The target is a type II toxin-antitoxin system mRNA interferase toxin of the RelE/StbE family, from Gammaproteobacteria.

Target sequence: MRVRWLALALRDLEGITDYIAQDSPGAALRMADRIELCVQGLERHPEQGRAGRVSSTRELVVTSTPYLVVYRLNTQSVDILRVLHGAQQWPPGGS

Starting minibinder sequence: MVLEPKNFDFKFKNGITGIIKIRVYDGFIEAKIEVRRGDKVLYKREKRIDIEDLDEEEKEEVLEIFVRRLIRRAILLGKAFEKEIEKQ

Folding the sequences together gives this model.
């Protein structure tokens, strides 16, 4: 199944990378790689995430990190919608 | 199908250099990133991002961010290798 990174998810990843790189360029690269590798696993196991807080989405915890990936399963693709820190409010607006 | 490649070249301290080559196809974007010290390859990686069936506005934004992230990756790699050499 094809994995497609949507723009918001790439912006999320960019922000995570930039934040970490302020203190450690090496750590920023390793974190970005870990998240990307975890997402790549959705090609073969698209249903491995849990049912998401937003209807029609799923959530995949990035192992050994505080991040989770919000994604959507379509007929032929897995769309990566967001990459969030576990402390971030999701969905926006709260409850 | 291959369009004209876009190249970005980087120079760092201690003879470290970097290059990014980007090719845009109908359904995906491909990039090659390489960091060297003289003739020695320190880092080499190919990256690909699927853009098939995205609308044109999304494709443009994805391309912009992907390129920006690759440039930043090259900068971070160069800094990491500089730091590694200075520890010796």
């Amino acid at each position: 199944m094809r994995v497609r990174w949507l723009a918001l998810a790439l912006r999320d990843l960019e922000g995570i990378t930039d934040y970490i790189a302020q203190d450690s360029p090496g750590a920023a690269l390793r974190m970005a790689d870990r998240i990307e590798l975890c997402v790549q696993g959705l090609e073969r196991h698209p249903e491995q995430g849990r049912a998401g807080r937003v209807s029609s989405t799923r959530e995949l915890v990035v192992t050994s990190t505080p991040y989770l990936v919000v994604y959507r399963l379509n007929t032929q693709s897995v769309d990566i919608l967001r990459v969030l820190h576990g402390a971030q409010q999701w969905p926006p607006g709260g409850s | 199908m291959v369009l004209e490649p876009k190249n970005f070249d980087f120079k760092f301290k201690n003879g470290i250099t970097g290059i990014i080559k980007i090719r845009v196809y109908d359904g995906f974007i491909e990039a090659k990133i390489e960091v060297r010290r003289g003739d020695k390859v320190l880092y080499k990686r190919e990256k690909r991002i699927d853009i098939e069936d995205l609308d044109e506005e999304e494709k443009e934004e994805v391309l912009e961010i992907f390129v920006r992230r690759l440039i930043r990756r090259a900068i971070l790699l160069g800094k990491a290798f500089e730091k590694e050499i200075e520890k010796q």

All structures and binding outcomes described here are computed predictions, not measurements.

## Round 1: R68W + R73D

With R68W + R73D in the binder's helix, predicted affinity falls sharply, and the starting design remains the template. In the template, Arg68 forms a salt bridge with target Glu14, despite lying near the like-charged Arg11. Binder Arg73 pairs with target Asp33 and rests against Leu29. The variant cannot be placed reliably on the target, so its contacts are unknown. Both replacements remove a positive charge facing an acidic residue, and Asp73 would probably repel target Asp33, but their effects cannot be separated.

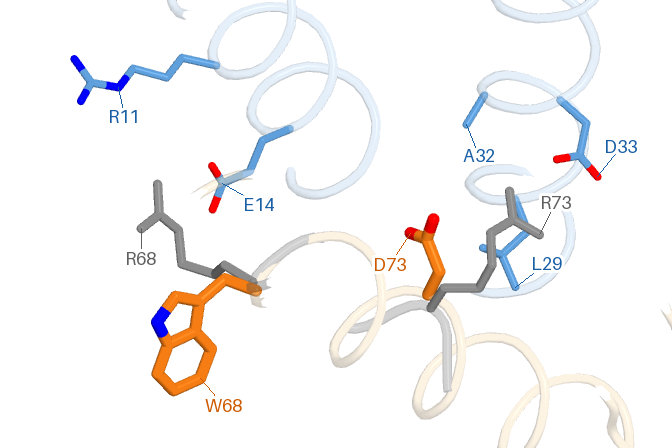
Close-up of R68W + R73D with target Arg11, Glu14, Leu29, Ala32 and Asp33, showing old side chains in gray, new ones in orange and target residues in blue. Throughout, dashed lines are the polar contacts of just the one model drawn; the discussion ignores those that don't recur across predictions.

## Round 2: K32I

K32I raises predicted affinity and enters the template. Position 32 lies in the binder's third strand, where neither lysine nor isoleucine makes lasting contact with the target, so the contacts do not explain the gain. Isoleucine's preference for strands may help the binder's own fold.

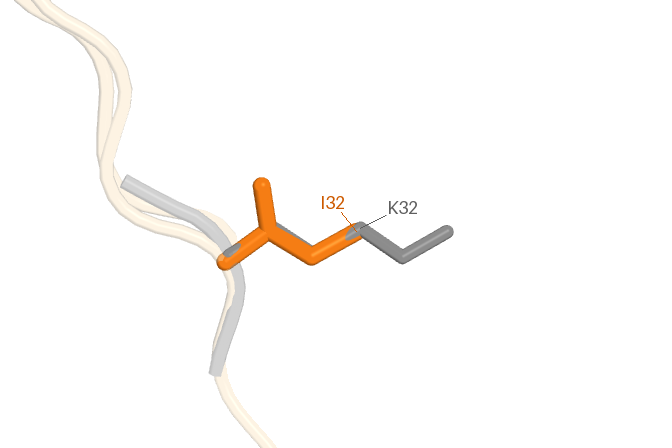
Close-up of K32I, with no target residue near enough to be drawn.

## Round 3: R69N

Predicted affinity rises with R69N, which is carried forward. Arg69, in the binder's helix, lies against target Leu13 and Glu14 and forms a salt bridge with Glu36. The shorter Asn69 keeps only the Glu14 contact, but binder Arg73 takes up the pairing with Glu36. Binder Leu54 also gains contact with target Leu6, and binder Arg72 settles against target Asp18. A small neutral residue may relieve crowding among the helix's arginines while a neighbor supplies the charge.

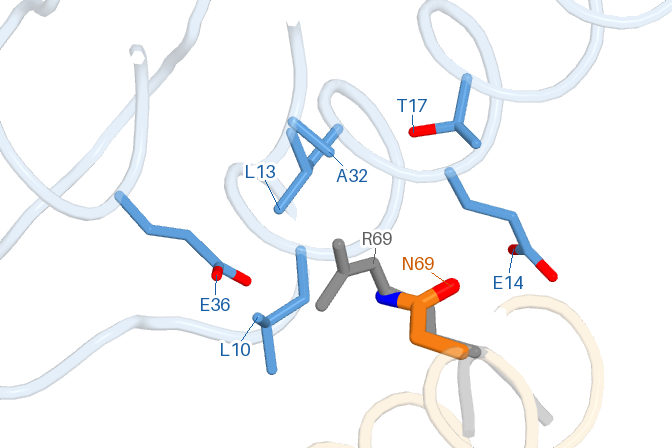
Close-up of R69N with target Leu10, Leu13, Glu14, Thr17, Ala32 and Glu36.

## Round 4: L54V + V62I

L54V + V62I brings a large fall in predicted affinity and is discarded. Leu54, in the loop before the binder's helix, covers target Arg4 and Leu6, whereas valine only grazes Arg4. In the helix, Val62 meets target Leu6, Ala7 and Leu10, but isoleucine meets only Ala7. Despite some new contacts from the binder's fourth strand, its Ile49 leaves target Trp5, and binder Asp53 and Glu58 lose polar links to the target. Looser packing around target Leu6 is a plausible cause, though neither replacement is isolated.

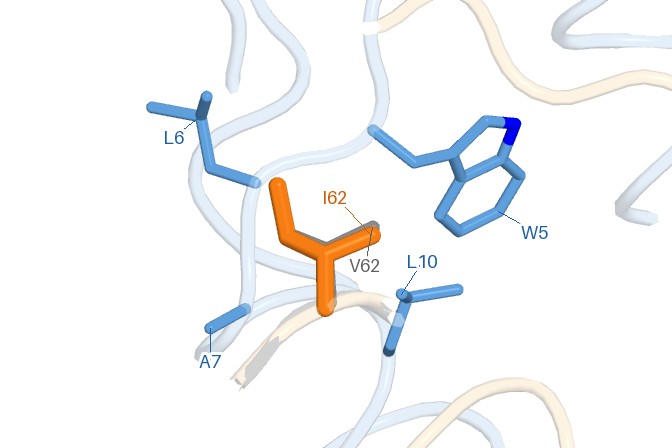
Close-up of V62I with target Trp5, Leu6, Ala7 and Leu10.

## Round 5: E61I + V62L + R68H

Under E61I + V62L + R68H, all in the binder's helix, predicted affinity drops steeply, and the template stands. Glu61 touches target Ala7 and pairs with Arg11, while Ile61 does neither. Leu62 keeps target Ala7 and Leu10 but loses Leu6. His68 offers target Glu14 a hydrogen bond in place of arginine's salt bridge. Binder Leu54 also disengages from target Arg4 and Leu6. The fall could reflect weaker charge pairing, disturbed loop packing or both.

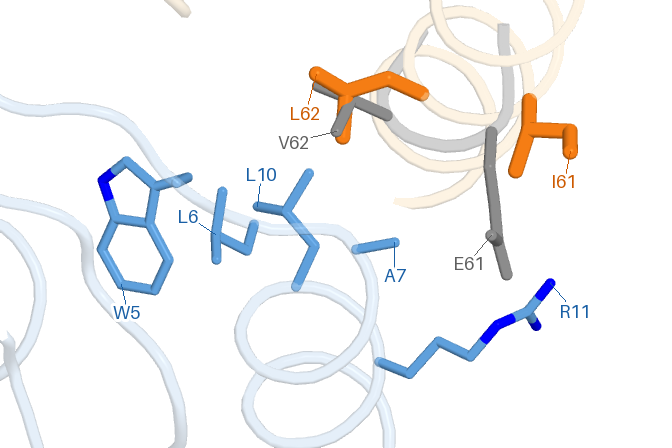
Close-up of E61I + V62L with target Trp5, Leu6, Ala7, Leu10 and Arg11.

## Round 6: I65F + F66I

I65F + F66I lowers predicted affinity greatly and is not kept. Ile65 sits on the binder's helix against target Ala7, Leu10 and Arg11, while Phe66 only brushes Leu10. No dependable bound structure emerges for the variant. A ring at position 65 may be too bulky for the space between the helices, or losing the ring at 66 may unsettle the binder's own packing.

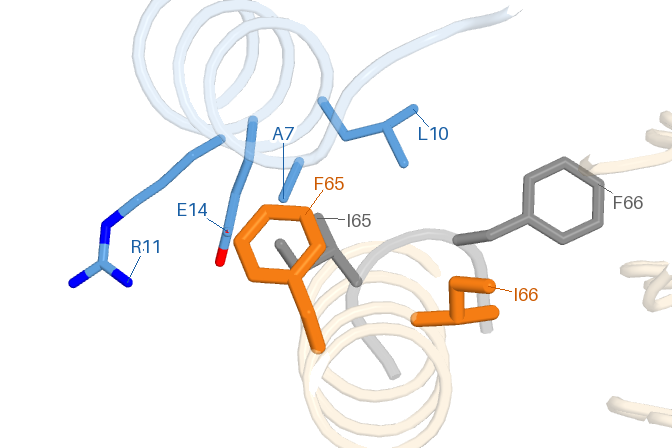
Close-up of I65F + F66I with target Ala7, Leu10, Arg11 and Glu14.

## Round 7: L54F

L54F leaves predicted affinity about the same, so the template keeps leucine. Phenylalanine in the binder's loop covers target Arg4 and Leu6 just as leucine does, although binder Val62 loses touch with Leu6. The site appears to accept either large hydrophobic side chain.

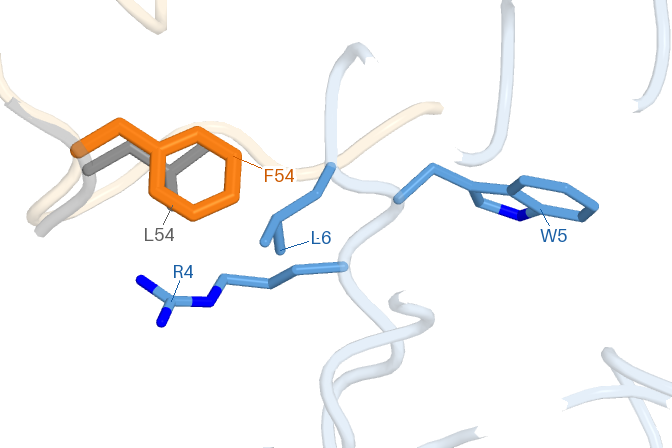
Close-up of L54F with target Arg4, Trp5 and Leu6.

## Round 8: E52D + E58M + L76F

For E52D + E58M + L76F, predicted affinity falls far below that of the template, which is retained. In the binder's loop, Asp52 preserves the backbone hydrogen bond to target Arg4 but loses glutamate's salt bridge with Arg2, perhaps through shorter reach. In the helix, Met58 gives up the hydrogen bond from Glu58 to the backbone of target Ala7. Phe76 keeps leucine's contacts with target Ala21 and Pro25, adds Thr17, Asp18 and Ala28, and leaves Leu29. Binder Leu54 and Val62 also lose target contacts. Whatever the ring's own effect, its wider footprint does not rescue the combination.

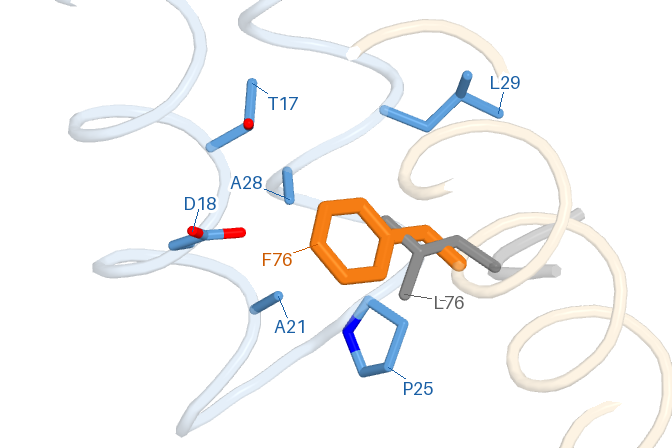
Close-up of L76F with target Thr17, Asp18, Ala21, Pro25, Ala28 and Leu29.

## Round 9: E58Y

Predicted affinity falls with E58Y, and the replacement is set aside. Tyrosine, early in the binder's helix, maintains the hydrogen bond to the backbone of target Ala7 and lays its ring against Leu6 and Ala7. However, binder Leu54 loses target Arg4 and Leu6, and binder Val62 loses Leu6 too. In this template, the ring seems to gain its contacts at its neighbors' expense.

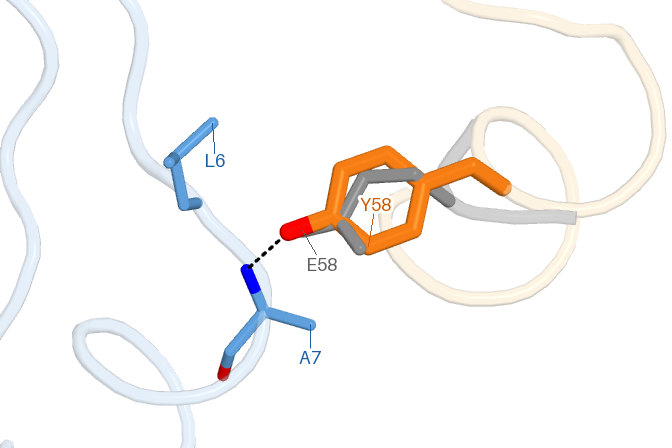
Close-up of E58Y with target Leu6 and Ala7.

## Round 10: R45L + E52A + E58D

A steep fall in predicted affinity follows R45L + E52A + E58D, so none is adopted. Arg45, in the binder's fourth strand, has only marginal contact with target Asp33 in this template, and leucine has none that persists. Ala52 scarcely reaches target Arg2 and loses both the salt bridge there and the backbone hydrogen bond to Arg4. Asp58 keeps its charge but misses target Ala7. Binder Leu54 and Val62 again lose contacts. As in round 8, positions 52 and 58 lose polar links together, which suggests that these links help seat the loop.

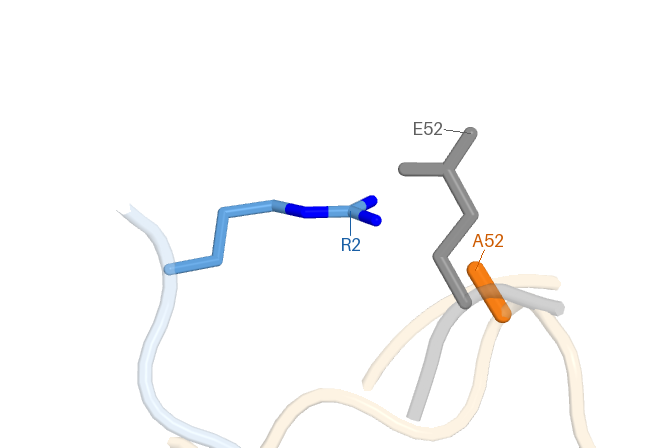
Close-up of E52A with target Arg2.

## Round 11: E61L

Predicted affinity holds steady with E61L, and the template is unchanged. Leucine on the binder's helix still touches target Ala7 but cannot form the salt bridge with Arg11. That pairing therefore seems dispensable, or is offset by nonpolar contact, and its loss alone is unlikely to explain round 5.

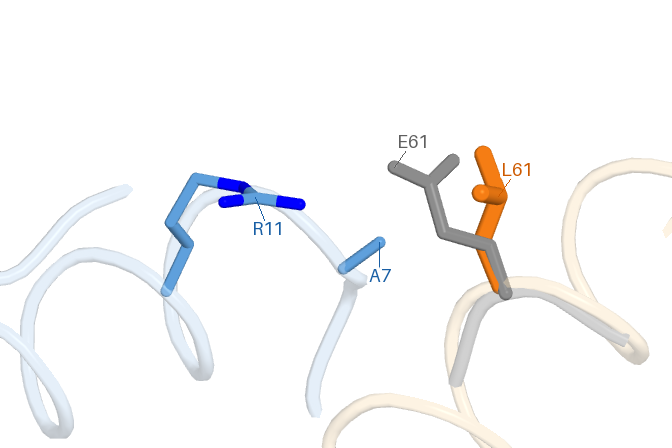
Close-up of E61L with target Ala7 and Arg11.

## Round 12: R68A

R68A causes predicted affinity to fall, and arginine stays. Alanine is too short to reach the target from this point on the binder's helix, so the salt bridge and packing with target Glu14 disappear. Neither relief from target Arg11's nearby charge nor a new contact between binder Glu58 and target Leu6 compensates. The Glu14 pairing appears worthwhile, consistent with the falls in rounds 1 and 5, which also remove Arg68.

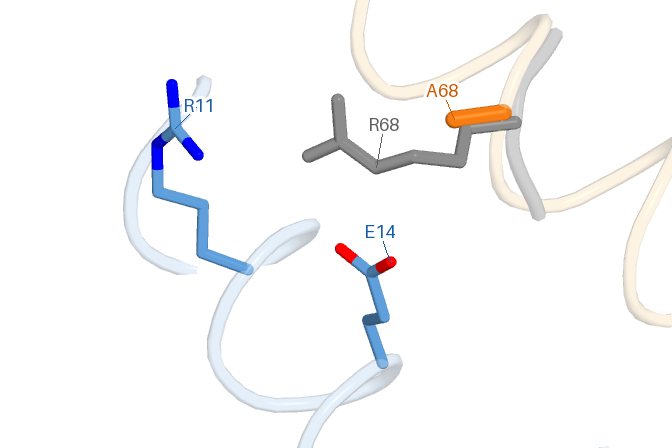
Close-up of R68A with target Arg11 and Glu14.

## Round 13: D50Y + L54F + E58Y

With D50Y + L54F + E58Y, predicted affinity rises, and all three join the template. Tyr50, in the binder's fourth strand, lies against target Arg2 as aspartate does. Phe54 covers target Arg4 and Leu6, while Tyr58 contacts Leu6 and Ala7 and hydrogen-bonds to the Ala7 backbone. Binder Asp53 loses its salt bridge with target Arg2, and binder Val62 leaves target Leu6 and Leu10.

Individually, L54F is neutral and E58Y unfavorable. Phe54 holds its contacts beside Tyr58 where Leu54 does not, so the rings may suit each other. D50Y is not tested alone, however, and could also account for the gain.

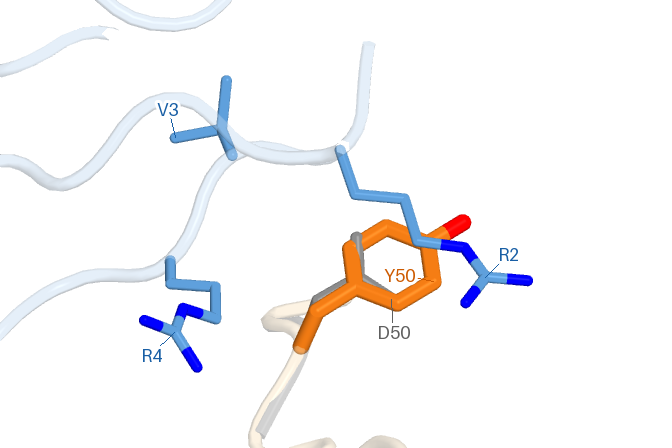
Close-up of D50Y with target Arg2, Val3 and Arg4.

## Round 14: P5K + R72K

P5K + R72K gives a rise in predicted affinity and becomes the new template. Position 5, in the binder's first strand, does not engage the target as either residue. In the helix, Lys72 reproduces arginine's packing and salt bridges with target Glu14 and Asp18. The contacts thus leave the gain unexplained. Removing a proline might favor the strand, but the credit cannot be assigned.

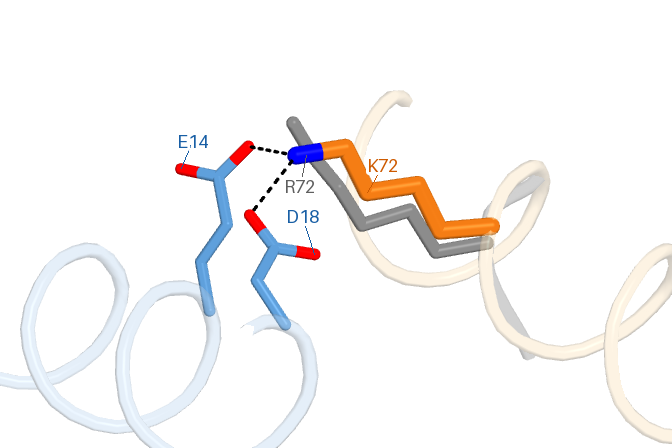
Close-up of R72K with target Glu14 and Asp18.

## Round 15: F54L + K72R

Predicted affinity falls on making F54L + K72R, and both reversions are dropped. Binder Arg72 pairs with target Glu14 and Asp18 as lysine does. Leu54 retains target Arg4 but loses Leu6. Binder Ile49 also leaves target Trp5, and binder Tyr50 loses the backbone hydrogen bond it makes to target Val3 in the template. These losses fit a preference for phenylalanine beside Tyr58, though a contribution from K72R cannot be excluded.

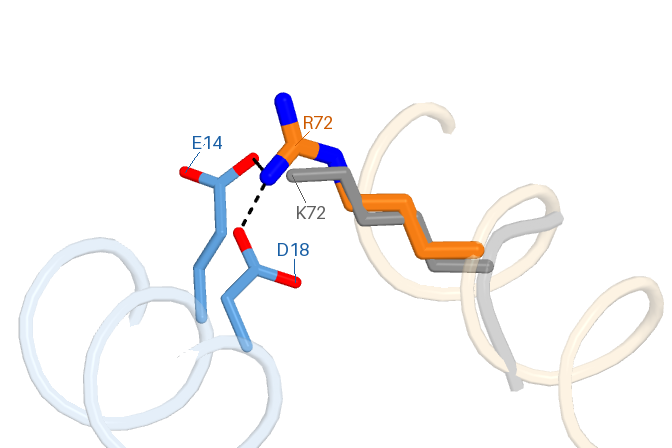
Close-up of K72R with target Glu14 and Asp18.

## Round 16: V62I

V62I makes no appreciable difference to predicted affinity, and valine is retained. Both side chains touch only target Ala7 from the binder's helix. The backbone hydrogen bond between binder Tyr50 and target Val3 is lost without evident cost. This tolerance casts suspicion on L54V in round 4, although the template there is different.

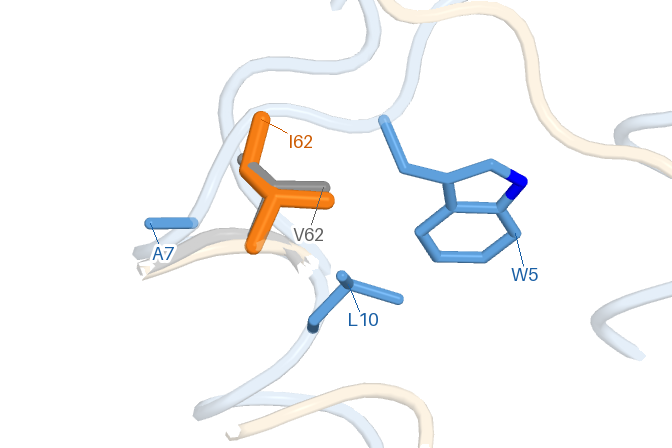
Close-up of V62I with target Trp5, Ala7 and Leu10.

## The final design

The best design is the template from round 14, carrying P5K + K32I + D50Y + L54F + E58Y + R69N + R72K. Its predicted affinity is far above that of the starting design, and its interface is modelled with confidence.

Final sequence: MVLEKKNFDFKFKNGITGIIKIRVYDGFIEAIIEVRRGDKVLYKREKRIYIEDFDEEYKEEVLEIFVRNLIKRAILLGKAFEKEIEKQ

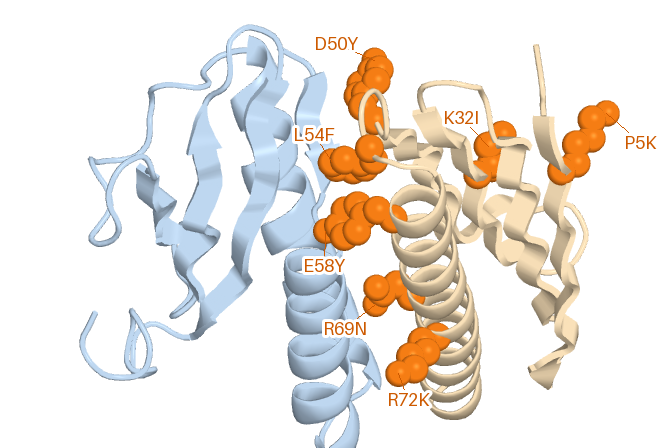
The whole final complex, with the target in pale blue, the binder in pale orange and side chains that differ from the start as orange spheres.

## What the target wants from a binder

Along the target's acidic helical surface, the predictions favor long, positively charged side chains. Binder Arg68 pairs with target Glu14, and Lys72 with Glu14 and Asp18. Binder Arg45, Lys47 and Arg73 serve target Asp33 and Glu36. Among these charges, position 69 does better as a small, neutral asparagine, which in the final model hydrogen-bonds to the backbone of target Leu10.

Around target Arg2 to Ala7, the predictions favor binder Tyr50, Phe54 and Tyr58 as a set, with Glu52 reaching target Arg2. Aliphatic residues complete the interface: binder Ile49 on target Trp5, Ile65 on Ala7, Leu10 and Arg11, and Leu76 and Leu77 around Leu29. Binder position 61 tolerates leucine, and position 62 tolerates isoleucine in the final template. Away from the interface, Ile32 is favored.

The predictions argue against removing Arg68 or placing Tyr58 beside Leu54. On the weaker evidence of combined replacements, they also disfavor an acid at binder position 73, shortened side chains at 52 and 54, loss of the hydrogen bond from 58, and a bulky ring at 65.